A tryptophan near the end of the target's chain is the landmark of this site, because both chains of the starting antibody press aromatic side chains against it. The target is a glyoxylase-like metal-dependent hydrolase of the beta-lactamase superfamily, from Actinomycetes, and the sequence here may be one domain of it. The binder is an antibody Fv. Every structure and every outcome described below is computed, not measured, so whether any of these designs really binds is unknown.

Target sequence: MLHVASLDLVVAGDVIYNDVHQFLREAQGDGINAWLRAIDAVESLRPRLVVAGHKNKVLDDDARRTIRETREYLTTAATMLAEQTTALDFFNAMLQRFPDRLNPGALWGGATALYA

Starting design: VH: EVQLQESGPSLVKPSQTLSLTCSVTGDSINKGFRSWIRKFPGNKLEYMGYIPDEEVIYYHPSLKSRISITRDTSKNQHYLQLSSVTTEDTATYYCANFNLSYWGEGTLVTVSA VL: DIVLTQSPATLSVTPGDSVSLSCRASQSVRKYLHWYQQKSHESPRLLIKYASRLESGIPSRFSGSGSGTDFTLSINSVETEDFGMYFCQQSREFPLTFGGGTKLEIK

Folding the sequences together gives this model.
């Protein structure tokens, strides 16, 4: 994570996503909570801009929106993990909730890992 | 706009290997993992399998001993190989993304002696 | 495997008519049912995802409904460009399967 204080900018790498399905392969066990704590660390720097590791190039880099959306995806995934019994059910539930994010292949890769 | 294009031979002899290429143009890589589907005479569609951006590959159980799906990310291409073909493999072959929202134009492959 | 049964096999209509196409699943697919159109000499095009969500760029005269085992694709005021084949497809479990199709043709 790189903080450019003079620009109110954080280069967040894969901690923050921008309109792209998040790669949940590493989210097993406490992985979602660890990711949420990493998001909190980015937010604590109070950036105006966040450059995500994966982004929809036609959207802005607004920190408030990208932080909120990255967190929302993870909390939704946590709920779906508790409710859904198969990787495909999880994939469908997440895609139904987030139908327009880019790269649904990342979601599927994560689903197969989480339900392995 | 994303465009998917299948290419390969239109005629294959029984017992040979059917090899097809799916080329992608205009694609955002973020939408880009590939499925293969075929349409038999009589309008029956069969989902053959996929390769995502990640390492997990799915093959239809009836094809798994004969099918290989691979990719070359430097060329933005995906490949289908189906070995030991018979006349029952005559179909129009399509590539598409995983959730089947973008389909290629399709290519008819005839298996005939 | 989940079998999807579409009916009728053929539906003959005049432009301007409103129609409904049926897809029935051999077991519940929840809402994980999708509809495709395929015109002559074209590839399939996604119309409706997750039973009722209209795909971007698809005219609003198309709509979908249903859950579980019974699903309907509706076309309000058929236009001449709508003639062709319609397929349902389920993503509830592998193998992913398609219905046998309904042909929408001009009367």
């Amino acid at each position: 994570m790189l903080h450019v204080a003079s620009l109110d900018l954080v280069v967040a790498g894969d901690v923050i996503y921008n309109d792209v399905h998040q790669f949940l392969r590493e989210a097993q066990g406490d992985g979602i909570n660890a990711w949420l704590r990493a998001i909190d660390a980015v937010e604590s720097l109070r950036p105006r801009l966040v450059v995500a590791g994966h982004k929809n190039k036609v959207l802005d880099d607004d920190a408030r929106r990208t932080i909120r959306e990255t967190r929302e995806y993870l909390t939704t995934a946590a709920t779906m993990l508790a409710e859904q019994t198969t990787a495909l059910d999880f994939f469908n539930a997440m895609l139904q909730r987030f139908p327009d994010r880019l790269n649904p292949g990342a979601l599927w890769g994560g689903a197969t890992a989480l339900y392995a | 706009e994303v465009q998917l294009q299948e290419s390969g031979p239109s005629l294959v002899k029984p017992s040979q290997t059917l090899s097809l290429t799916c080329s992608v143009t205009g694609d955002s890589i973020n939408k880009g993992f590939r499925s293969w589907i075929r349409k038999f005479p009589g309008n029956k569609l069969e989902y053959m399998g996929y390769i995502p951006d990640e390492e997990v590959i799915y093959y239809h159980p009836s094809l798994k001993s004969r099918i290989s799906i691979t990719r070359d990310t430097s060329k933005n291409q995906h490949y289908l190989q189906l070995s030991s073909v018979t006349t029952e493999d005559t179909a129009t072959y399509y590539c598409a993304n995983f959730n089947l929202s973008y389909w290629g134009e399709g290519t008819l492959v005839t298996v005939s002696a | 495997d989940i079998v999807l049964t579409q009916s009728p096999a053929t539906l003959s209509v005049t432009p301007g008519d409103s129609v409904s196409l049926s897809c029935r699943a051999s077991q519940s697919v929840r809402k994980y049912l999708h509809w495709y159109q395929q015109k002559s000499h074209e590839s399939p095009r996604l119309l409706i995802k997750y039973a009722s969500r209209l795909e971007s760029g698809i005219p609003s005269r198309f709509s979908g409904s249903g859950s579980g085992t019974d699903f309907t694709l509706s076309i309000n005021s058929v236009e001449t460009e709508d003639f062709g084949m319609y397929f349902c497809q389920q993503s509830r479990e592998f193998p992913l399967t398609f219905g046998g199709g309904t042909k929408l043709e001009i009367k």

Residues are numbered sequentially along each chain shown, not by an antibody scheme. The landmark is target W108. In the starting model, heavy-chain Y50 and F98 and light-chain F94 pack on it. Nearby, light-chain Y32, Y50 and S91 gather around target N92. Two acidic target residues draw the light chain's positive charges: D89 pairs with R30 and R92, and D100 pairs with K49. The heavy chain's first loop reaches target N103 and G105.

The first candidate combines heavy-chain Y50Q and P52L with light-chain R92M. Y50 packs on W108 and hydrogen-bonds to it, P52 has no steady target contact, and R92 forms a salt bridge with D89. The modelled interaction gets far weaker, and the working design stays as it is. The model finds no dependable placement for this candidate, so its new contacts cannot be read. A likely factor is that glutamine lacks the aromatic ring that tyrosine lays against W108.

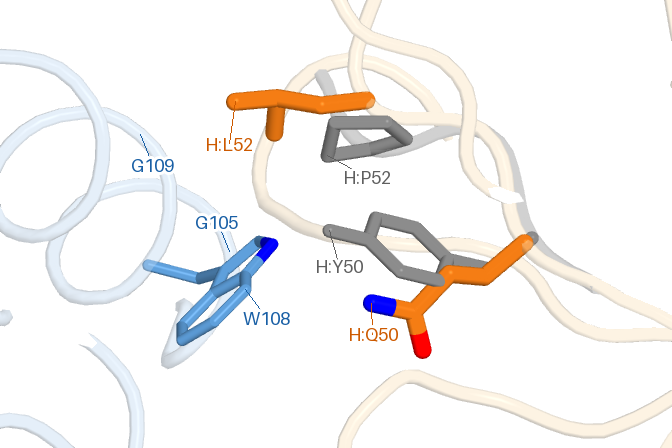
Heavy-chain Y50Q and P52L near target G105, W108 and G109, with the variant laid onto the earlier design's pose; old side chains are gray, new ones orange and target residues blue. The close-ups each come from a single predicted structure, whose polar contacts are dashed; only those that persist from model to model count as bonds in the text.

Next come heavy-chain N30Y and light-chain Y32F and L96Y. N30 packs on N103 and Y32 on N92, while L96, in the third light-chain loop, has no steady target contact. This candidate scores far below the working design, which is kept. Again the pose is unreliable, and the contacts do not explain which change does the harm.

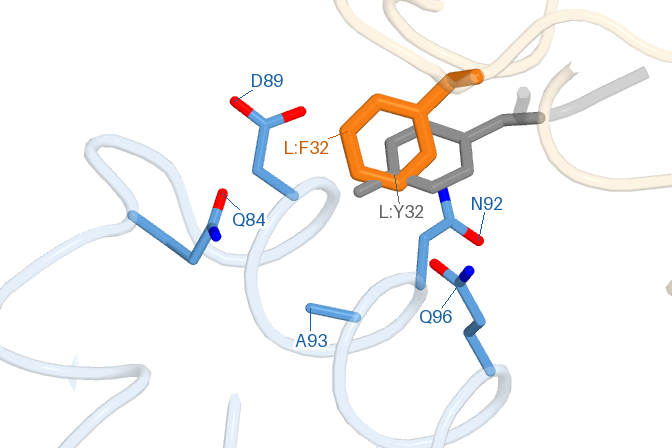
Light-chain Y32F, with target Q84, D89, N92, A93 and Q96.

Another candidate changes the heavy chain alone: I29L and K31L in the first loop, I57T in the second. I29 only grazes N103, and the other two have no steady target contact. Together the changes are predicted to strengthen binding, and they are carried forward. L29 now packs on target L102, while L31 and T57 still touch nothing steadily. Heavy-chain E54, itself unchanged, gains a contact with R25. The likeliest contribution is the new leucine-to-leucine packing, though the three changes are not separated.

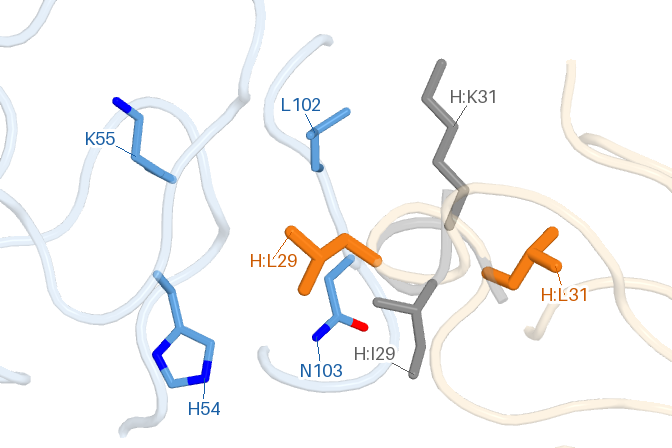
Heavy-chain I29L and K31L, with target H54, K55, L102 and N103.

On that design, heavy-chain D27G and L31I are combined with light-chain Y50A. D27 and L31 have no steady target contact, but light-chain Y50 hydrogen-bonds to N92 and packs on N92, L95 and Q96. The candidate comes out far behind in the prediction and is dropped. A50 makes only slight contact with Q96, the two heavy-chain replacements still touch nothing steadily, and heavy-chain N30 loses its packing on L102. Alanine is probably too small to replace the broad surface of tyrosine.

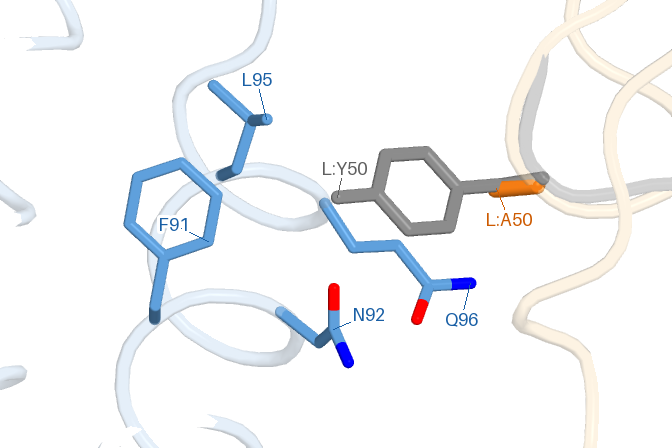
Light-chain Y50A, with target F91, N92, L95 and Q96.

Two heavy-chain changes follow, Y50F and N99T. Y50 packs on W108 and hydrogen-bonds to it; N99, in the third loop, packs on P104. The pair is superior by the score and joins the working design. F50 keeps the packing on W108 without the hydrogen bond, and T99 touches F91 as well as P104. This suggests that the aromatic ring at heavy-chain position 50 matters more than the tyrosine's hydroxyl, although N99T could account for some or all of the gain.

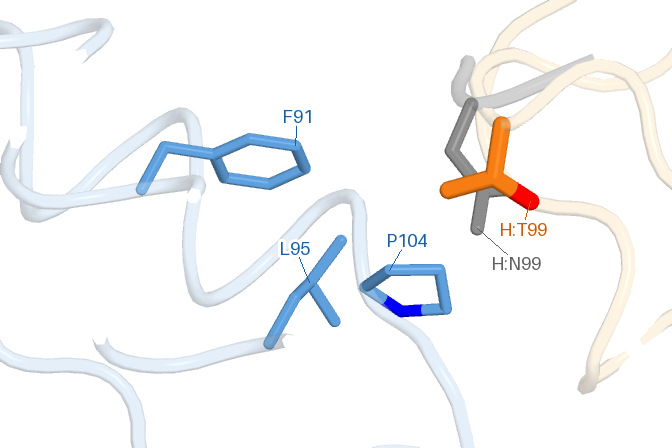
Heavy-chain N99T, with target F91, L95 and P104.

The light chain then takes Y50R and F94D. Y50 still holds N92, L95 and Q96, and F94 packs on L88 and W108. These changes are predicted to weaken binding severely, and the working design is unchanged. No trustworthy pose emerges from which to read new contacts. One plausible reason is that aspartate puts a charge where phenylalanine offered a greasy surface to L88 and W108.

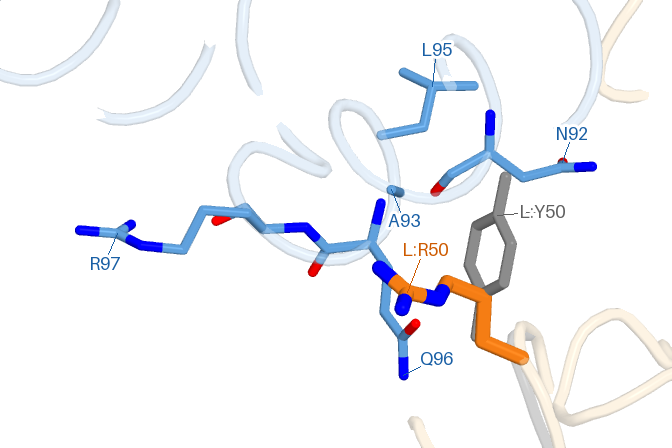
Light-chain Y50R near target N92, A93, L95, Q96 and R97, with the variant laid onto the earlier design's pose.

Heavy-chain F33W is tried together with light-chain R30F and Y32F. F33 packs on G105 and W108. R30 pairs with D89 and hydrogen-bonds to Q84, and Y32 packs on N92. By the score this candidate is far inferior, so none of its changes is kept. W33 holds the same two residues as F33, and F32 packs on N92 and Q96, but F30 has no steady contact. Heavy-chain N30 and E54 also lose their packing on L102 and R25. The lost charge pairing with D89 is a reasonable suspect.

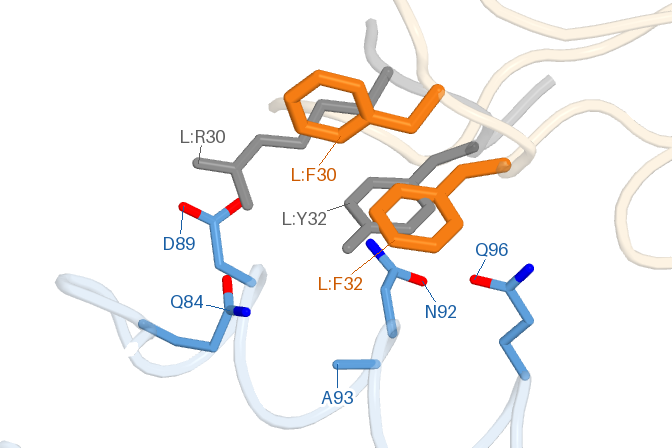
Light-chain Y32F and R30F, with target Q84, D89, N92, A93 and Q96.

Light-chain Y32F returns, this time with R92S. Y32 packs on N92, and R92 forms a salt bridge with D89. The modelled interaction gets plainly weaker, and the working design stands. F32 still packs on N92, whereas S92 only skims L88, D89 and N92; heavy-chain N30 again loses L102. Since serine is short and uncharged, the missing salt bridge probably contributes.

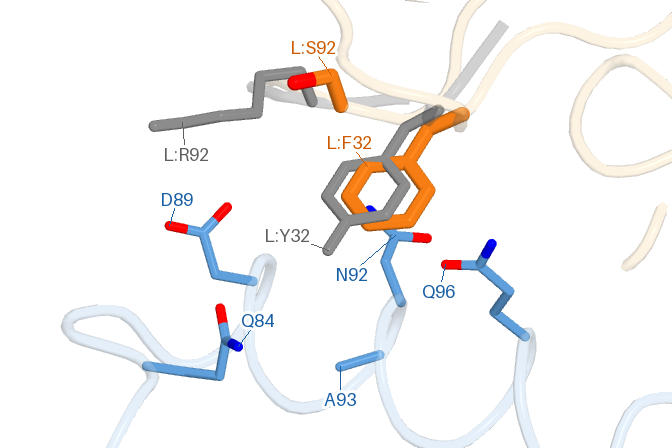
Light-chain Y32F and R92S, with target Q84, D89, N92, A93 and Q96.

Three heavy-chain changes come together here: L29Q, N30D and E54R. L29 and N30 both pack on L102, and E54 packs on R25 and pairs with its charge. The score barely moves, so the working design is retained. Q29 makes only faint contact with K55, L102 and N103, D30 does the same with N103 and P104, and R54 packs on R25 despite their like charges. The contacts alone would suggest a loss, and they do not explain why none is predicted.

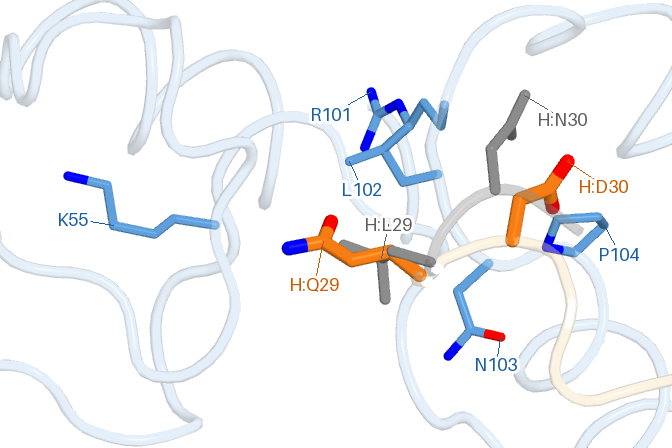
Heavy-chain N30D and L29Q, with target K55, R101, L102, N103 and P104.

Light-chain K49R and S91A make up another candidate. K49, a framework residue, packs on P99 and forms a salt bridge with D100. S91 hydrogen-bonds to N92 through both its backbone and its side chain. This pair comes out ahead in the prediction and is carried forward. R49 keeps the packing and the salt bridge and adds a hydrogen bond to the backbone of P99; A91 keeps only the backbone hydrogen bond to N92. Heavy-chain E54 loses its packing on R25. Arginine's greater capacity for hydrogen bonding may help, but the two changes are not tested apart.

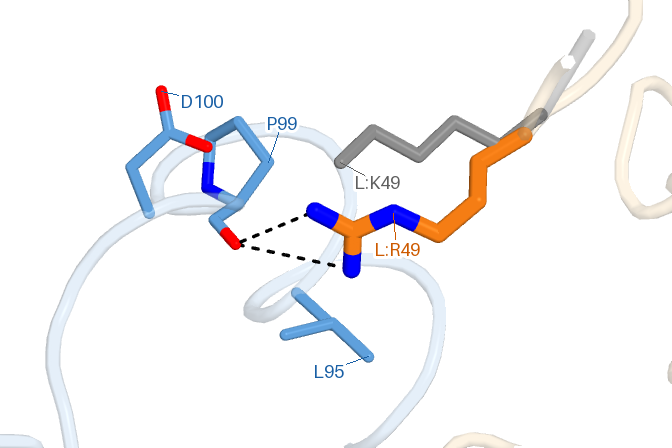
Light-chain K49R, with target L95, P99 and D100.

Heavy-chain F98Y is now joined by light-chain Y50F and F94L. F98 packs on F91 and W108, Y50 holds N92, L95 and Q96, and F94 packs on L88 and W108. The prediction is essentially level, and the working design does not change. Y98 keeps F91 but not W108, F50 keeps L95 and Q96 but not N92, and L94 keeps only L88. Heavy-chain T99 loses P104, while L29 gains packing on L102 and N103 and a backbone-to-backbone hydrogen bond with N103. These gains may offset the losses.

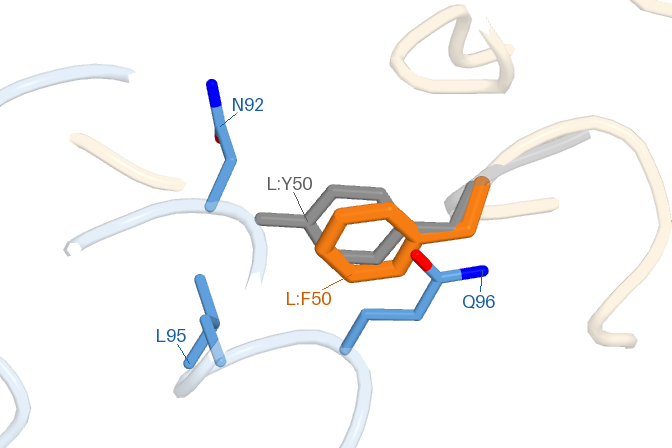
Light-chain Y50F, with target N92, L95 and Q96.

The same heavy-chain position takes serine in F98S, paired with light-chain Y32H. F98 packs on F91 and W108, Y32 on N92. The candidate scores far below the working design and goes no further. Its pose is too uncertain to assign new contacts. Serine is small and polar, so it probably cannot replace the aromatic surface facing F91 and W108.

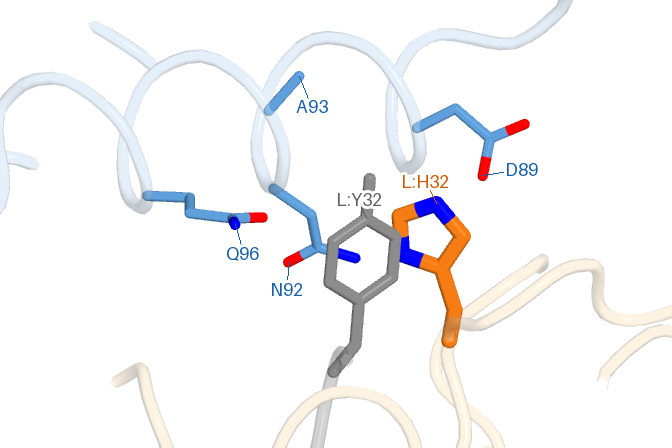
Light-chain Y32H, with target D89, N92, A93 and Q96.

Heavy-chain F50Y restores the starting residue, alongside light-chain Y32I and Y50D. F50 packs on W108, Y32 on N92, and light-chain Y50 on N92, L95 and Q96, with a hydrogen bond to N92. Binding is predicted to weaken greatly, and the changes are set aside. Heavy-chain Y50 and light-chain I32 keep their packing, but D50 retains only Q96. R30 and R49 lose their hydrogen bonds to Q84 and to the backbone of P99, despite new heavy-chain contacts from F33 to G109 and T99 to F91. A short, charged aspartate is likely a poor partner for L95.

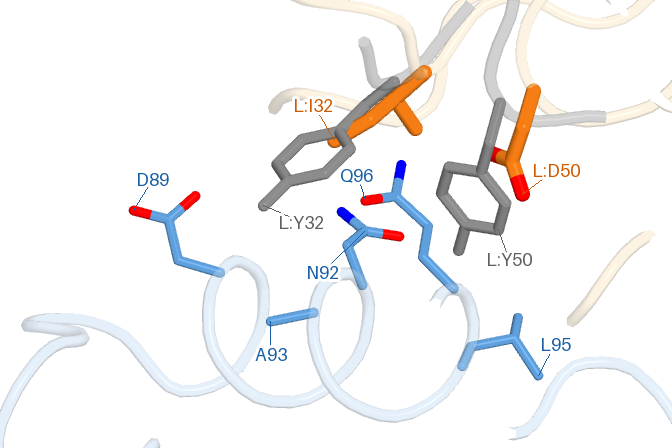
Light-chain Y50D and Y32I, with target D89, N92, A93, L95 and Q96.

Heavy-chain F33V and R34W are combined with light-chain R53L. F33 packs on G105 and W108, R34 has no steady target contact, and R53 packs on P99 and pairs with D100. The modelled interaction gets stronger, and all three changes enter the working design. V33 keeps G105 but not W108, W34 still touches nothing steadily, and L53 keeps P99 without the salt bridge. Heavy-chain L29 gains L102, and E55 gains G109. Leucine suits the nonpolar proline, and R49 still pairs with D100, which may make the lost charge affordable; the contribution of the heavy-chain changes remains unclear.

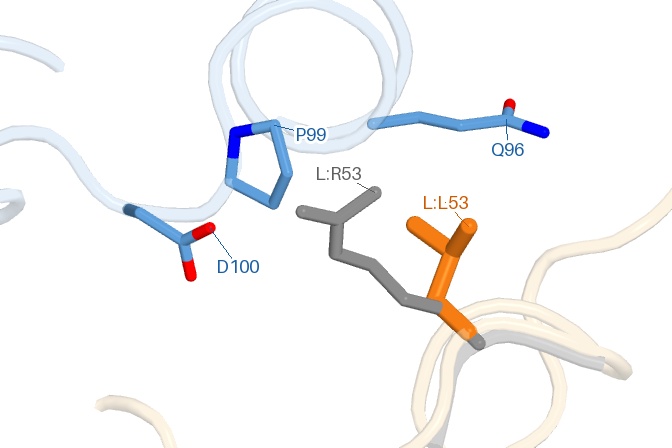
Light-chain R53L, with target Q96, P99 and D100.

Heavy-chain F50V and F98R are tested with light-chain R30K. F50 packs on W108, F98 on F91 and W108, and R30 pairs with D89 and hydrogen-bonds to Q84. In the prediction this candidate falls far behind, leaving the working design in place. V50 has no steady contact, R98 keeps only W108, and K30 scarcely reaches Q84 or D89. V33 gains W108, but E55 loses G109. Losing two aromatic side chains beside W108 is the likely main cost.

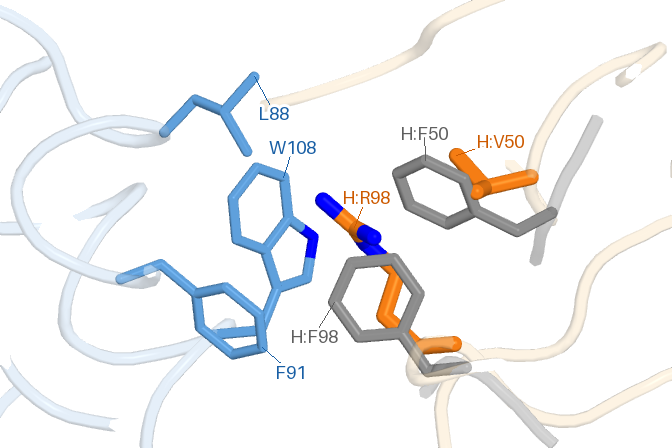
Heavy-chain F98R and F50V, with target L88, F91 and W108.

The overall best is therefore the design that took in heavy-chain F33V and R34W with light-chain R53L. It is predicted to bind far more strongly than the starting design.

Final design: VH: EVQLQESGPSLVKPSQTLSLTCSVTGDSLNLGVWSWIRKFPGNKLEYMGFIPDEEVTYYHPSLKSRISITRDTSKNQHYLQLSSVTTEDTATYYCANFTLSYWGEGTLVTVSA VL: DIVLTQSPATLSVTPGDSVSLSCRASQSVRKYLHWYQQKSHESPRLLIRYASLLESGIPSRFSGSGSGTDFTLSINSVETEDFGMYFCQQAREFPLTFGGGTKLEIK

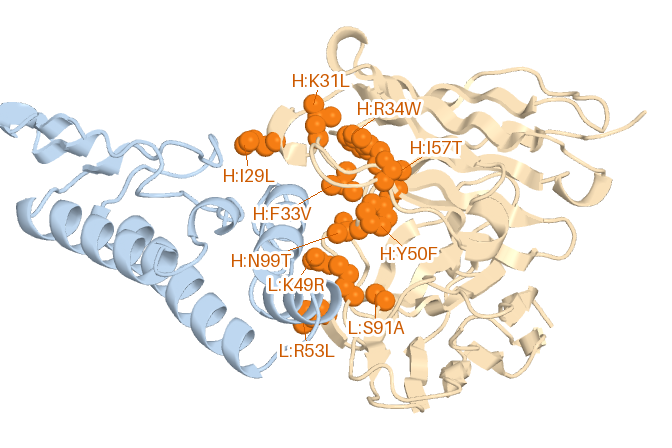
The whole modelled complex, with the target pale blue, the binder pale orange and the side chains that differ from the start shown as orange spheres.

What the predictions favor is an aromatic grip on W108, backed by positive charge facing the acidic residues. Heavy-chain position 50 wants an aromatic ring: phenylalanine serves well, and the candidates with glutamine or valine there fall far behind. Heavy-chain position 98 also favors an aromatic; tyrosine appears in a level candidate, serine and arginine in much weaker ones. At light-chain position 94, phenylalanine or leucine is tolerated, while aspartate is best avoided.

Around N92, light-chain position 50 needs a broad aromatic side chain. Phenylalanine seems acceptable, but alanine, arginine and aspartate all accompany large predicted losses. Light-chain Y32 is safest kept, since every candidate that replaces it does worse, though never on its own. Light-chain R30 and R92 are likewise worth keeping opposite D89, and R49 opposite D100; light-chain position 53 can be a leucine against P99.

The heavy chain's first loop is more forgiving. Leucine at position 29 is favored for L102, yet glutamine appears in a level candidate, and valine at position 33 is accepted where tryptophan accompanies a loss. Because most changes were made in groups, these are preferences to test one at a time, not settled rules.